The target is the oxygen-independent coproporphyrinogen III oxidase of Gammaproteobacteria.

Target sequence: MLRGLRLSADDALRAELIQQLMCQGRADVAALAQRHAIDFATYFHDELQALAPLCADGLADYRDGTIQATARGRPLLRLIAMCFDRYLRQPAQPAPYSRAI

Starting minibinder sequence: HRKKWILLVFIKDKDGELLAYFRLNVEYEDEEDIEKVIDFLRENLEDYADDLGEDVDDILDTIRDFLRENLDDDDGDFELNHGDGMVAFLFRV

Computed backbone of the complex, before any changes:
Amino acid sequence: MLRGLRLSADDALRAELIQQLMCQGRADVAALAQRHAIDFATYFHDELQALAPLCADGLADYRDGTIQATARGRPLLRLIAMCFDRYLRQPAQPAPYSRAI
Amino acid sequence: HRKKWILLVFIKDKDGELLAYFRLNVEYEDEEDIEKVIDFLRENLEDYADDLGEDVDDILDTIRDFLRENLDDDDGDFELNHGDGMVAFLFRV
Repeated sequence: MLRGLRLSADDALRAELIQQLMCQGRADVAALAQRHAIDFATYFHDELQALAPLCADGLADYRDGTIQATARGRPLLRLIAMCFDRYLRQPAQPAPYSRAI
Repeated sequence: HRKKWILLVFIKDKDGELLAYFRLNVEYEDEEDIEKVIDFLRENLEDYADDLGEDVDDILDTIRDFLRENLDDDDGDFELNHGDGMVAFLFRV
């Protein structure tokens, strides 16, 4: 209970990325990776594989240290951002409400 | 069967730093489902009340109204902006 709201380092990293994408339609992932001391492409290898079809369909771009929605992708920001949600990338157990992150 | 939604909630502390991030699956049929979400959020926010820029009850009332206004809709993406300290998104799965 006391630690249920305390974000793990992974949770904070993902929440920051998802917030930038949802709120701004773009994320400076080079800066995010530097602030969190990670190699972005290695850390998010699986998530970037999930993003690749969206990029191929012209909905998002990943280049020059930035992920952003294209004009065609802006109405679908939730699909782009949720590539980085840990819970959606793993099978969810049945529950009335999922989890506090 | 019930409509399935995702609710995202981002809450910042007094200093503008991310304090809480919630990603909730909401299976909605009636008001009881909304109150289950609100009860969950209260349980996870009450211990951090002093770090918030506003009253926990005001945050929860705002989210409750947001859910009441939008969960009966068929489809859509809804955004809530509440001051500088909270943003929420509600969308269908």

All structures and binding effects described here are predicted by computation, and none has been measured.

L19R, in the binder's second strand, lowers predicted affinity relative to the starting design. Leu19 only grazes the target's Leu7, yet with arginine the binder has no reliable docking position. So small a contact does not explain the loss.

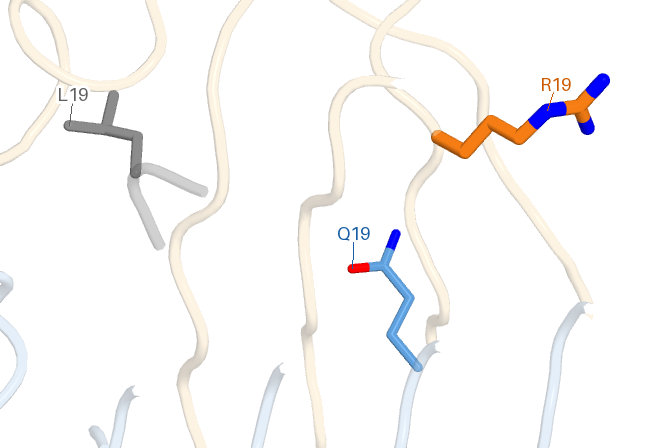
L19R laid onto the earlier pose near target Gln19, with the old side chain gray, the new one orange and the target blue. In every panel, a dashed line is a polar contact in that particular model; the text counts only contacts that most of the models share.

Combining F22M in the second strand, L45K in the first helix and F91L in the fourth strand also gives lower predicted affinity. Originally Phe22 rests on target Ala100 and Phe91 on target Arg78 and Met82, while Leu45 has no steady partner. The variant cannot be placed with confidence, and the three effects cannot be separated.

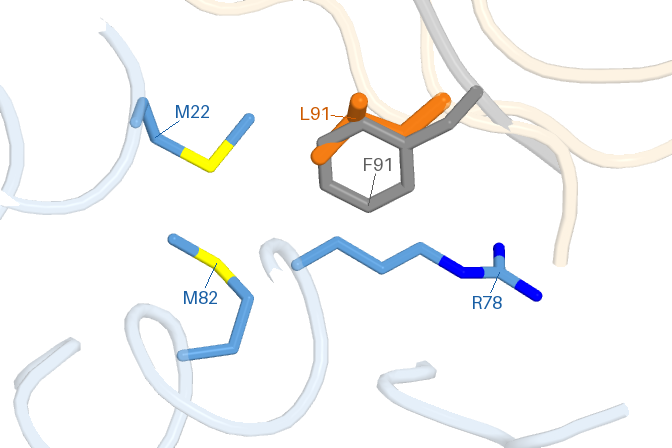
F91L beside target Met22, Arg78 and Met82.

With K12E in the first strand and D77M in a loop, predicted affinity falls. Lys12 merely brushes target Gln19, but Asp77 forms a salt bridge with target Arg78. Methionine cannot keep that charge pair, which may help explain why no clear binding mode emerges.

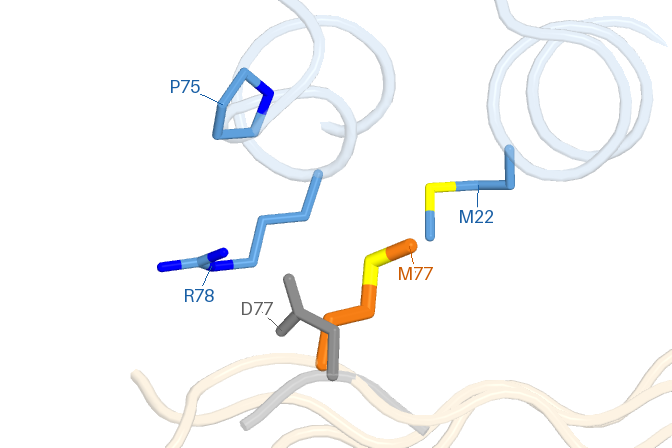
D77M with target Met22, Pro75 and Arg78.

Predicted affinity is lower for D77R paired with F91L. Both original side chains touch target Arg78, and the variant's placement is uncertain. Putting a like charge near that arginine while removing an aromatic ring could plausibly harm the same patch twice.

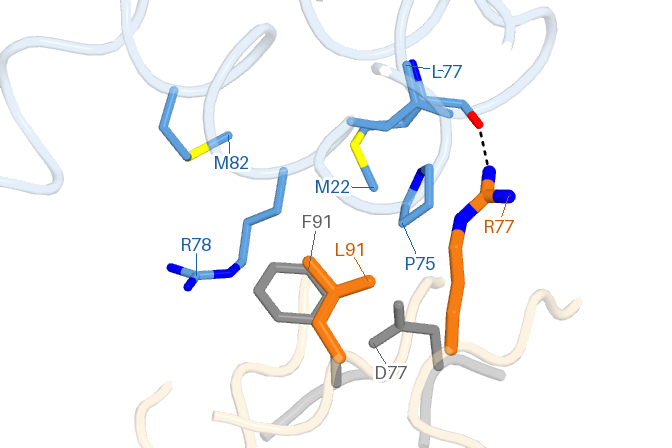
F91L and D77R near target Met22, Arg78 and Met82.

F22M on its own lowers predicted affinity. The ring that lies against target Ala100 is gone, and no dependable pose remains. Flexible methionine may be a poor substitute for its flat, rigid surface.

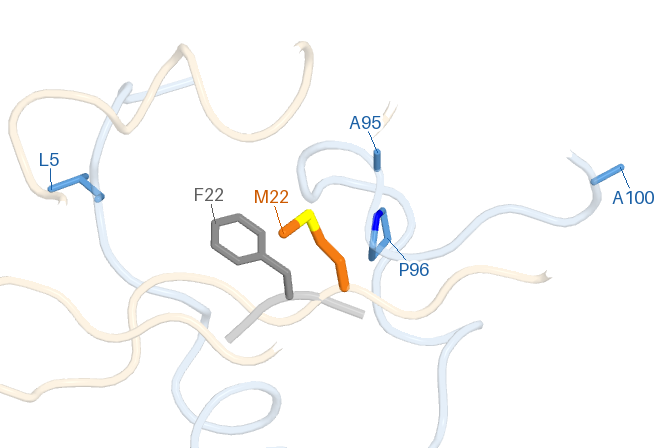
F22M among target Leu5, Ala95, Pro96 and Ala100.

D33W, in the first helix, leaves predicted affinity about the same. The binder shifts, but neither side chain holds a steady contact with the target. The starting design remains the running best.

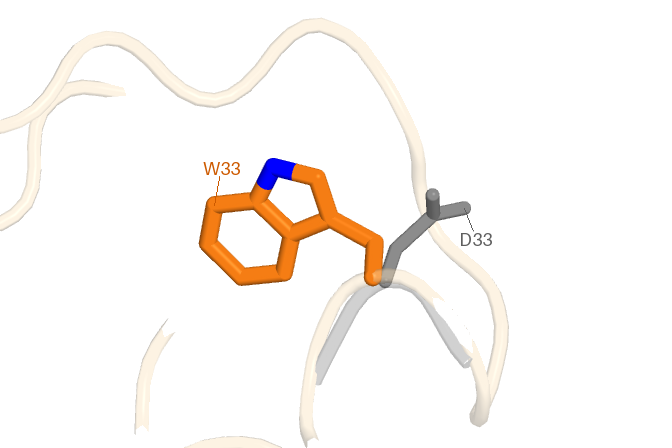
D33W with the old binder laid onto the new pose and no target residue near enough to draw.

E32Q in the first helix, together with F91R, yields lower predicted affinity. Glu32 has no lasting target contact, whereas Phe91 lies against target Arg78 and Met82. Charge repulsion and lost hydrophobic packing are reasonable suspects, though there is no trustworthy pose to confirm either.

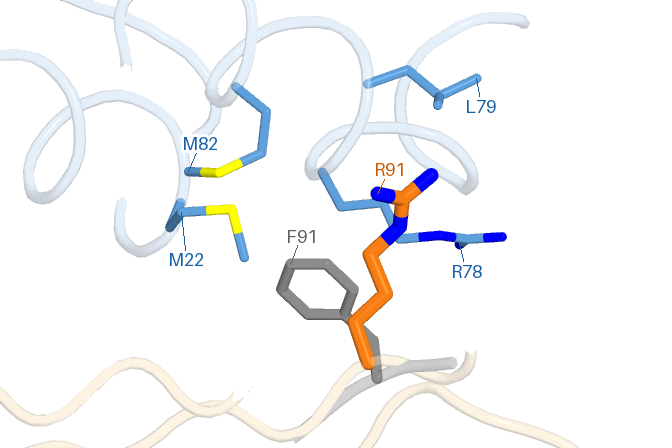
F91R laid onto the earlier pose, with target Met22, Arg78, Leu79 and Met82.

The helix mutation L45E reduces predicted affinity. Leu45 has no consistent target partner, so direct contacts do not explain why the docking becomes uncertain. A charge here may disturb the binder's own core, which would also fit the earlier variant containing L45K.

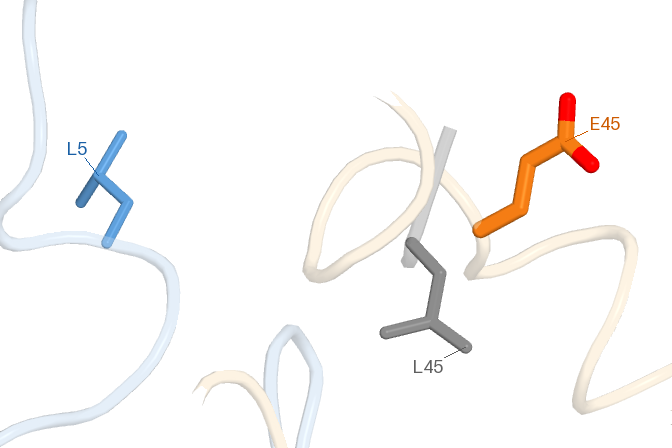
L45E near target Leu5.

F10I and Y21I, in the first and second strands, together lower predicted affinity. Phe10 covers target Ala15, Ile18 and Gln19, and Tyr21 also leans on Ala15. The variant has no well-defined pose, perhaps because the shorter, branched isoleucines cannot cover this target helix as the rings do.

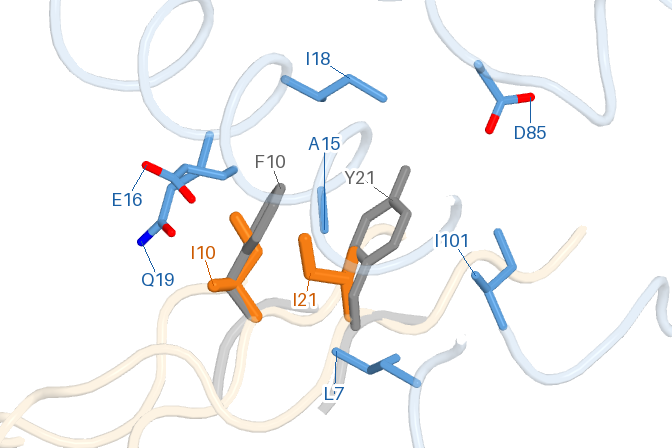
Y21I and F10I laid onto the earlier pose, near target Ala15, Ile18, Gln19 and Asp85.

Predicted affinity drops with V87W and F89W in the fourth strand. Val87 meets target Cys23, and Phe89 meets both Cys23 and Met22. Two tryptophans may be too bulky for this spot, although the new complex is too uncertain to show it.

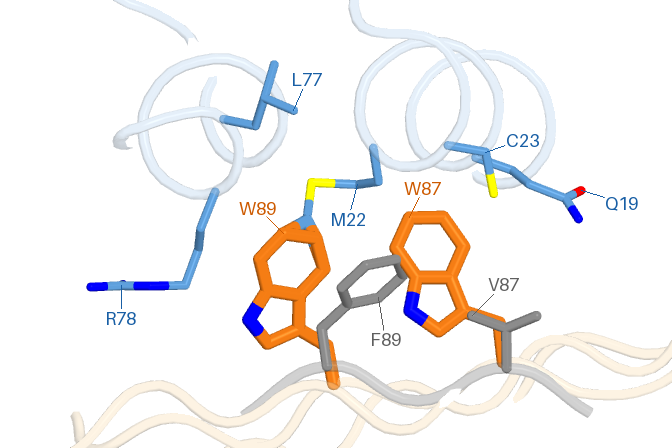
F89W and V87W near target Gln19, Met22 and Cys23.

R23S, in the second strand, raises predicted affinity. Arg23 forms a salt bridge with target Asp85 and lies against target Leu88, while serine hydrogen-bonds to Asp85 instead. The pose shifts, bringing binder Ile6 onto Leu88 and giving binder Tyr21 its own hydrogen bond to Asp85. The smaller side chain seems to allow a fit worth more than the salt bridge. This variant becomes the running best.

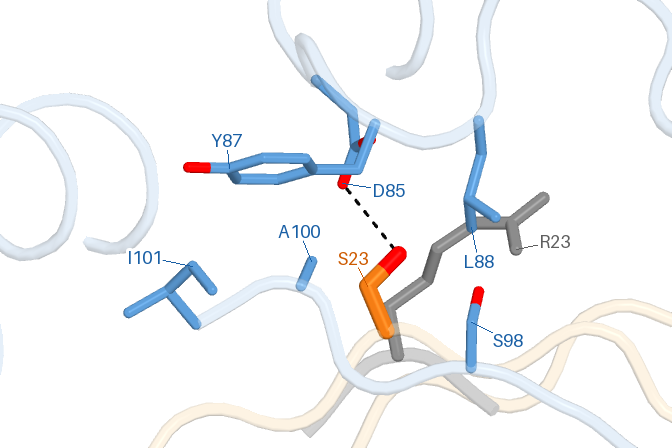
R23S with target Asp85, Tyr87 and Leu88.

Adding F10W, K12R and D33Y makes predicted affinity much higher. Trp10 keeps the packing against target Ala15, Ile18 and Gln19 and adds a hydrogen bond to the Ala15 backbone, which phenylalanine's ring cannot donate. Where Lys12 hardly reached the target, Arg12 forms a salt bridge with its Glu16 and a hydrogen bond with its Gln19. Tyr33 only skims target Gln90 and Pro91, and as the pose shifts, binder Tyr48 settles against target Arg6. The new polar bonds probably matter most, but no mutation is tested alone. All three are carried forward.

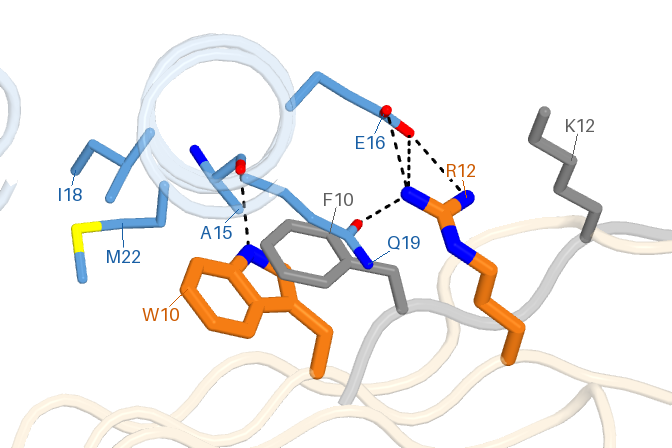
F10W and K12R with target Ala15, Glu16, Ile18, Gln19 and Met22.

Against this running best, L24A in the second strand plus Y33L gives lower predicted affinity. Leu24 rests on target Arg89; in the shifted pose, Ala24 meets target Tyr97 and Leu33 meets target Pro96. Other contacts appear, including a backbone hydrogen bond between binder Ser23 and target Ser98, but binder Asp77 loses its packing against target Arg78. The new contacts apparently do not repay those given up.

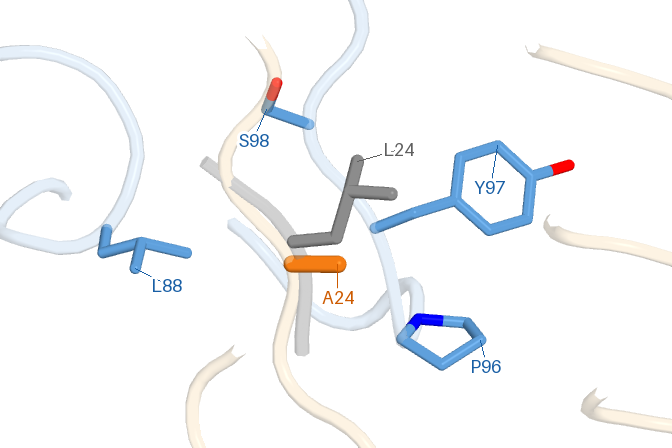
L24A with the old binder laid onto the new pose, near target Leu88, Pro96, Tyr97 and Ser98.

Predicted affinity is far lower with W10Y and Y21M. Tyr10 touches target Ala15, Ile18 and Gln19 but misses the backbone hydrogen bond. Met21 trades target Ala15 and the hydrogen bond to Asp85 for packing against Leu7, Asp11 and Tyr87. The salt bridge from binder Arg12 to target Glu16 disappears too, so the large drop may reflect these polar losses together.

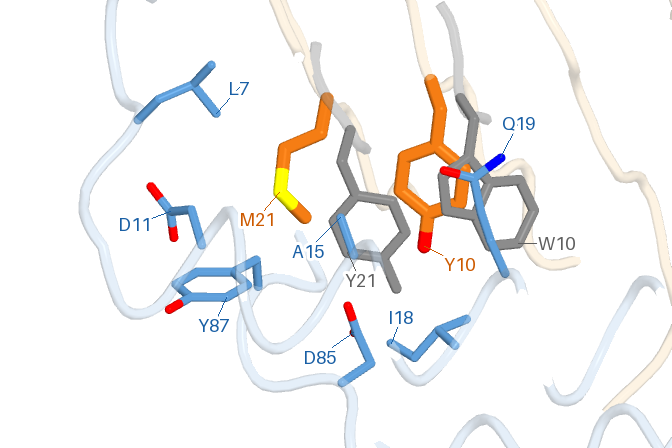
W10Y and Y21M among target Leu7, Asp11, Ala15, Gln19, Asp85 and Tyr87.

W10F, with D47E in the first helix, lowers predicted affinity. Glu47 keeps the salt bridge that Asp47 makes with target Arg6 and adds packing there, while binder Arg92 gains a backbone hydrogen bond to target Arg78. Phe10 still covers target Ala15, Ile18 and Gln19 but cannot bond to the backbone, making it the likelier cause.

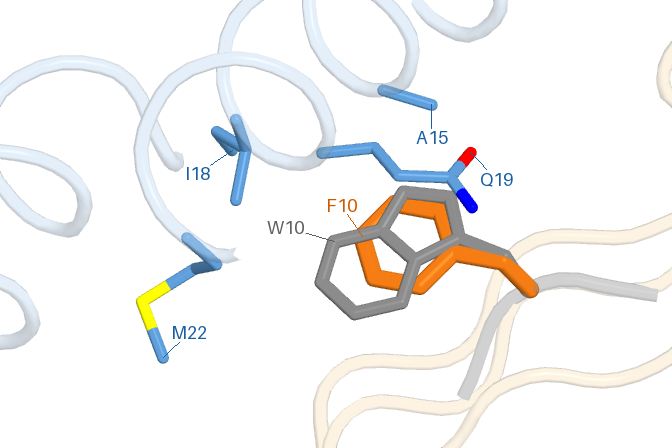
W10F against target Ala15, Ile18, Gln19 and Met22.

The loop mutation E27Q and the helix mutation E43D leave predicted affinity essentially unchanged. Glu27 lightly touches target Gln90 and Gln93, whereas Gln27 hydrogen-bonds to Gln90 and, along with binder Asn25, packs against it. Binder position 43 has no steady contact either way. The added contacts bring no evident benefit, and neither mutation is kept.

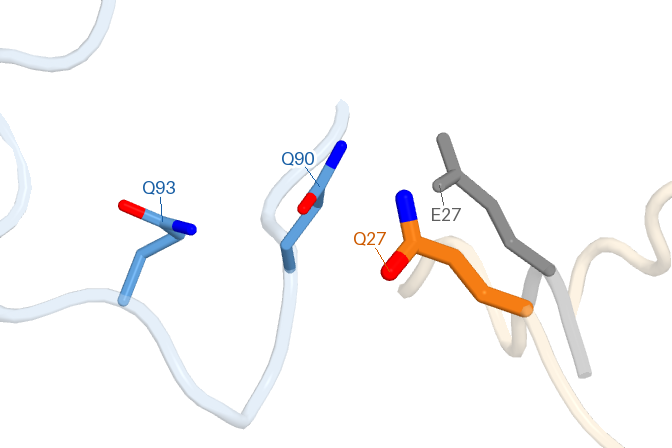
E27Q beside target Gln90 and Gln93.

With N44D in the first helix and E79K in the third strand, predicted affinity is higher. Asn44 scarcely reaches target Arg6, but Asp44 forms a salt bridge with target Arg89. Binder Phe40 now packs against that arginine too, and binder Asn25 against target Gln90. Lys79 just grazes target Cys23, where Glu79 had no stable contact. The new charge pair is the more plausible source of the gain, though it is not isolated. Both mutations join the running best.

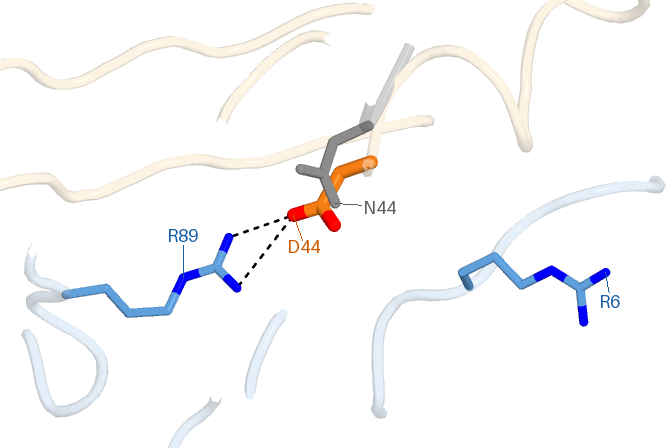
N44D with target Arg6 and Arg89.

A variant carrying W10H, the loop mutation L18Q and A20L in the second strand has much lower predicted affinity. In the running best, Trp10 spans target Ala15, Ile18, Gln19 and Met22, while Leu18 lies on target Leu7 and Ala20 faintly touches it. No credible pose survives. A smaller ring and a polar glutamine may weaken both hydrophobic patches, and the added leucine could contribute as well.

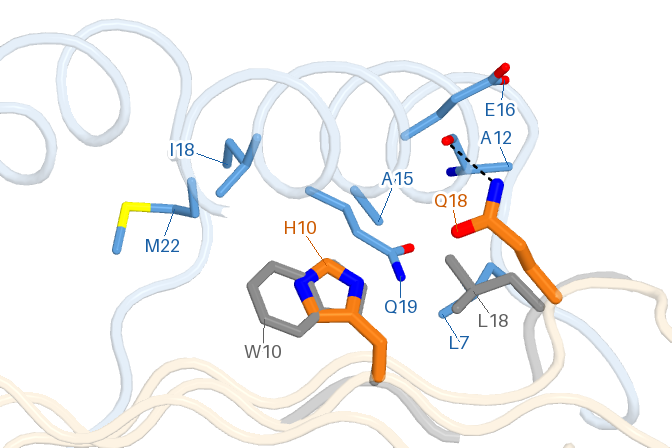
W10H and L18Q near target Leu7, Ala15, Ile18, Gln19 and Met22.

The best design overall carries F10W, K12R, R23S, D33Y, N44D and E79K. Its predicted affinity is far higher than that of the start, and its interface is modelled with confidence.

Final sequence: HRKKWILLVWIRDKDGELLAYFSLNVEYEDEEYIEKVIDFLREDLEDYADDLGEDVDDILDTIRDFLRENLDDDDGDFKLNHGDGMVAFLFRV

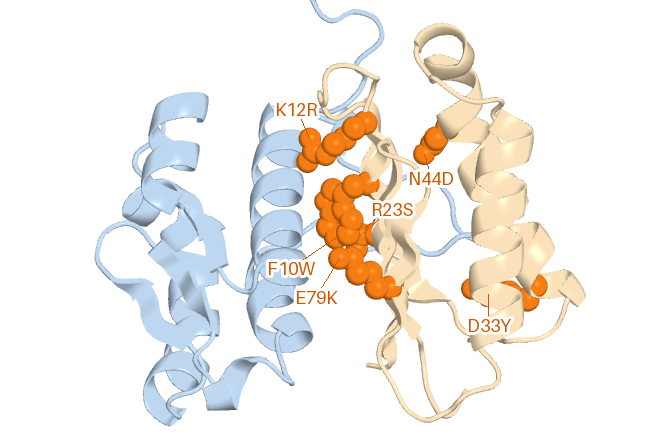
The final complex, with the target pale blue, the binder pale orange and the side chains that differ from the start as orange spheres.

Along the target helix from Ala15 to Cys23, the predictions favor aromatic packing backed by polar bonds. Binder Trp10 both packs and donates a backbone hydrogen bond, and Arg12 engages target Glu16 and Gln19. Binder Phe89 and Phe91 cover target Met22, Cys23 and Met82, with an acidic residue at binder position 77 facing target Arg78.

Along the target loop from Asp85 to Pro91, they favor a small polar residue at binder position 23 and tyrosine at 21, both bonding to Asp85. Binder Ser23 and Asn25 pair with the backbone of target Arg89, which is also met by hydrophobic side chains at binder positions 24 and 40 and an acidic one at 44.

Single mutations argue against arginine at binder position 19, methionine at 22 and glutamate at 45, even though these positions make little direct contact in the final model. Combined mutations argue, less specifically, against smaller residues at 10 or 24, replacing Tyr21, Asp77 or Phe91, and paired tryptophans at 87 and 89.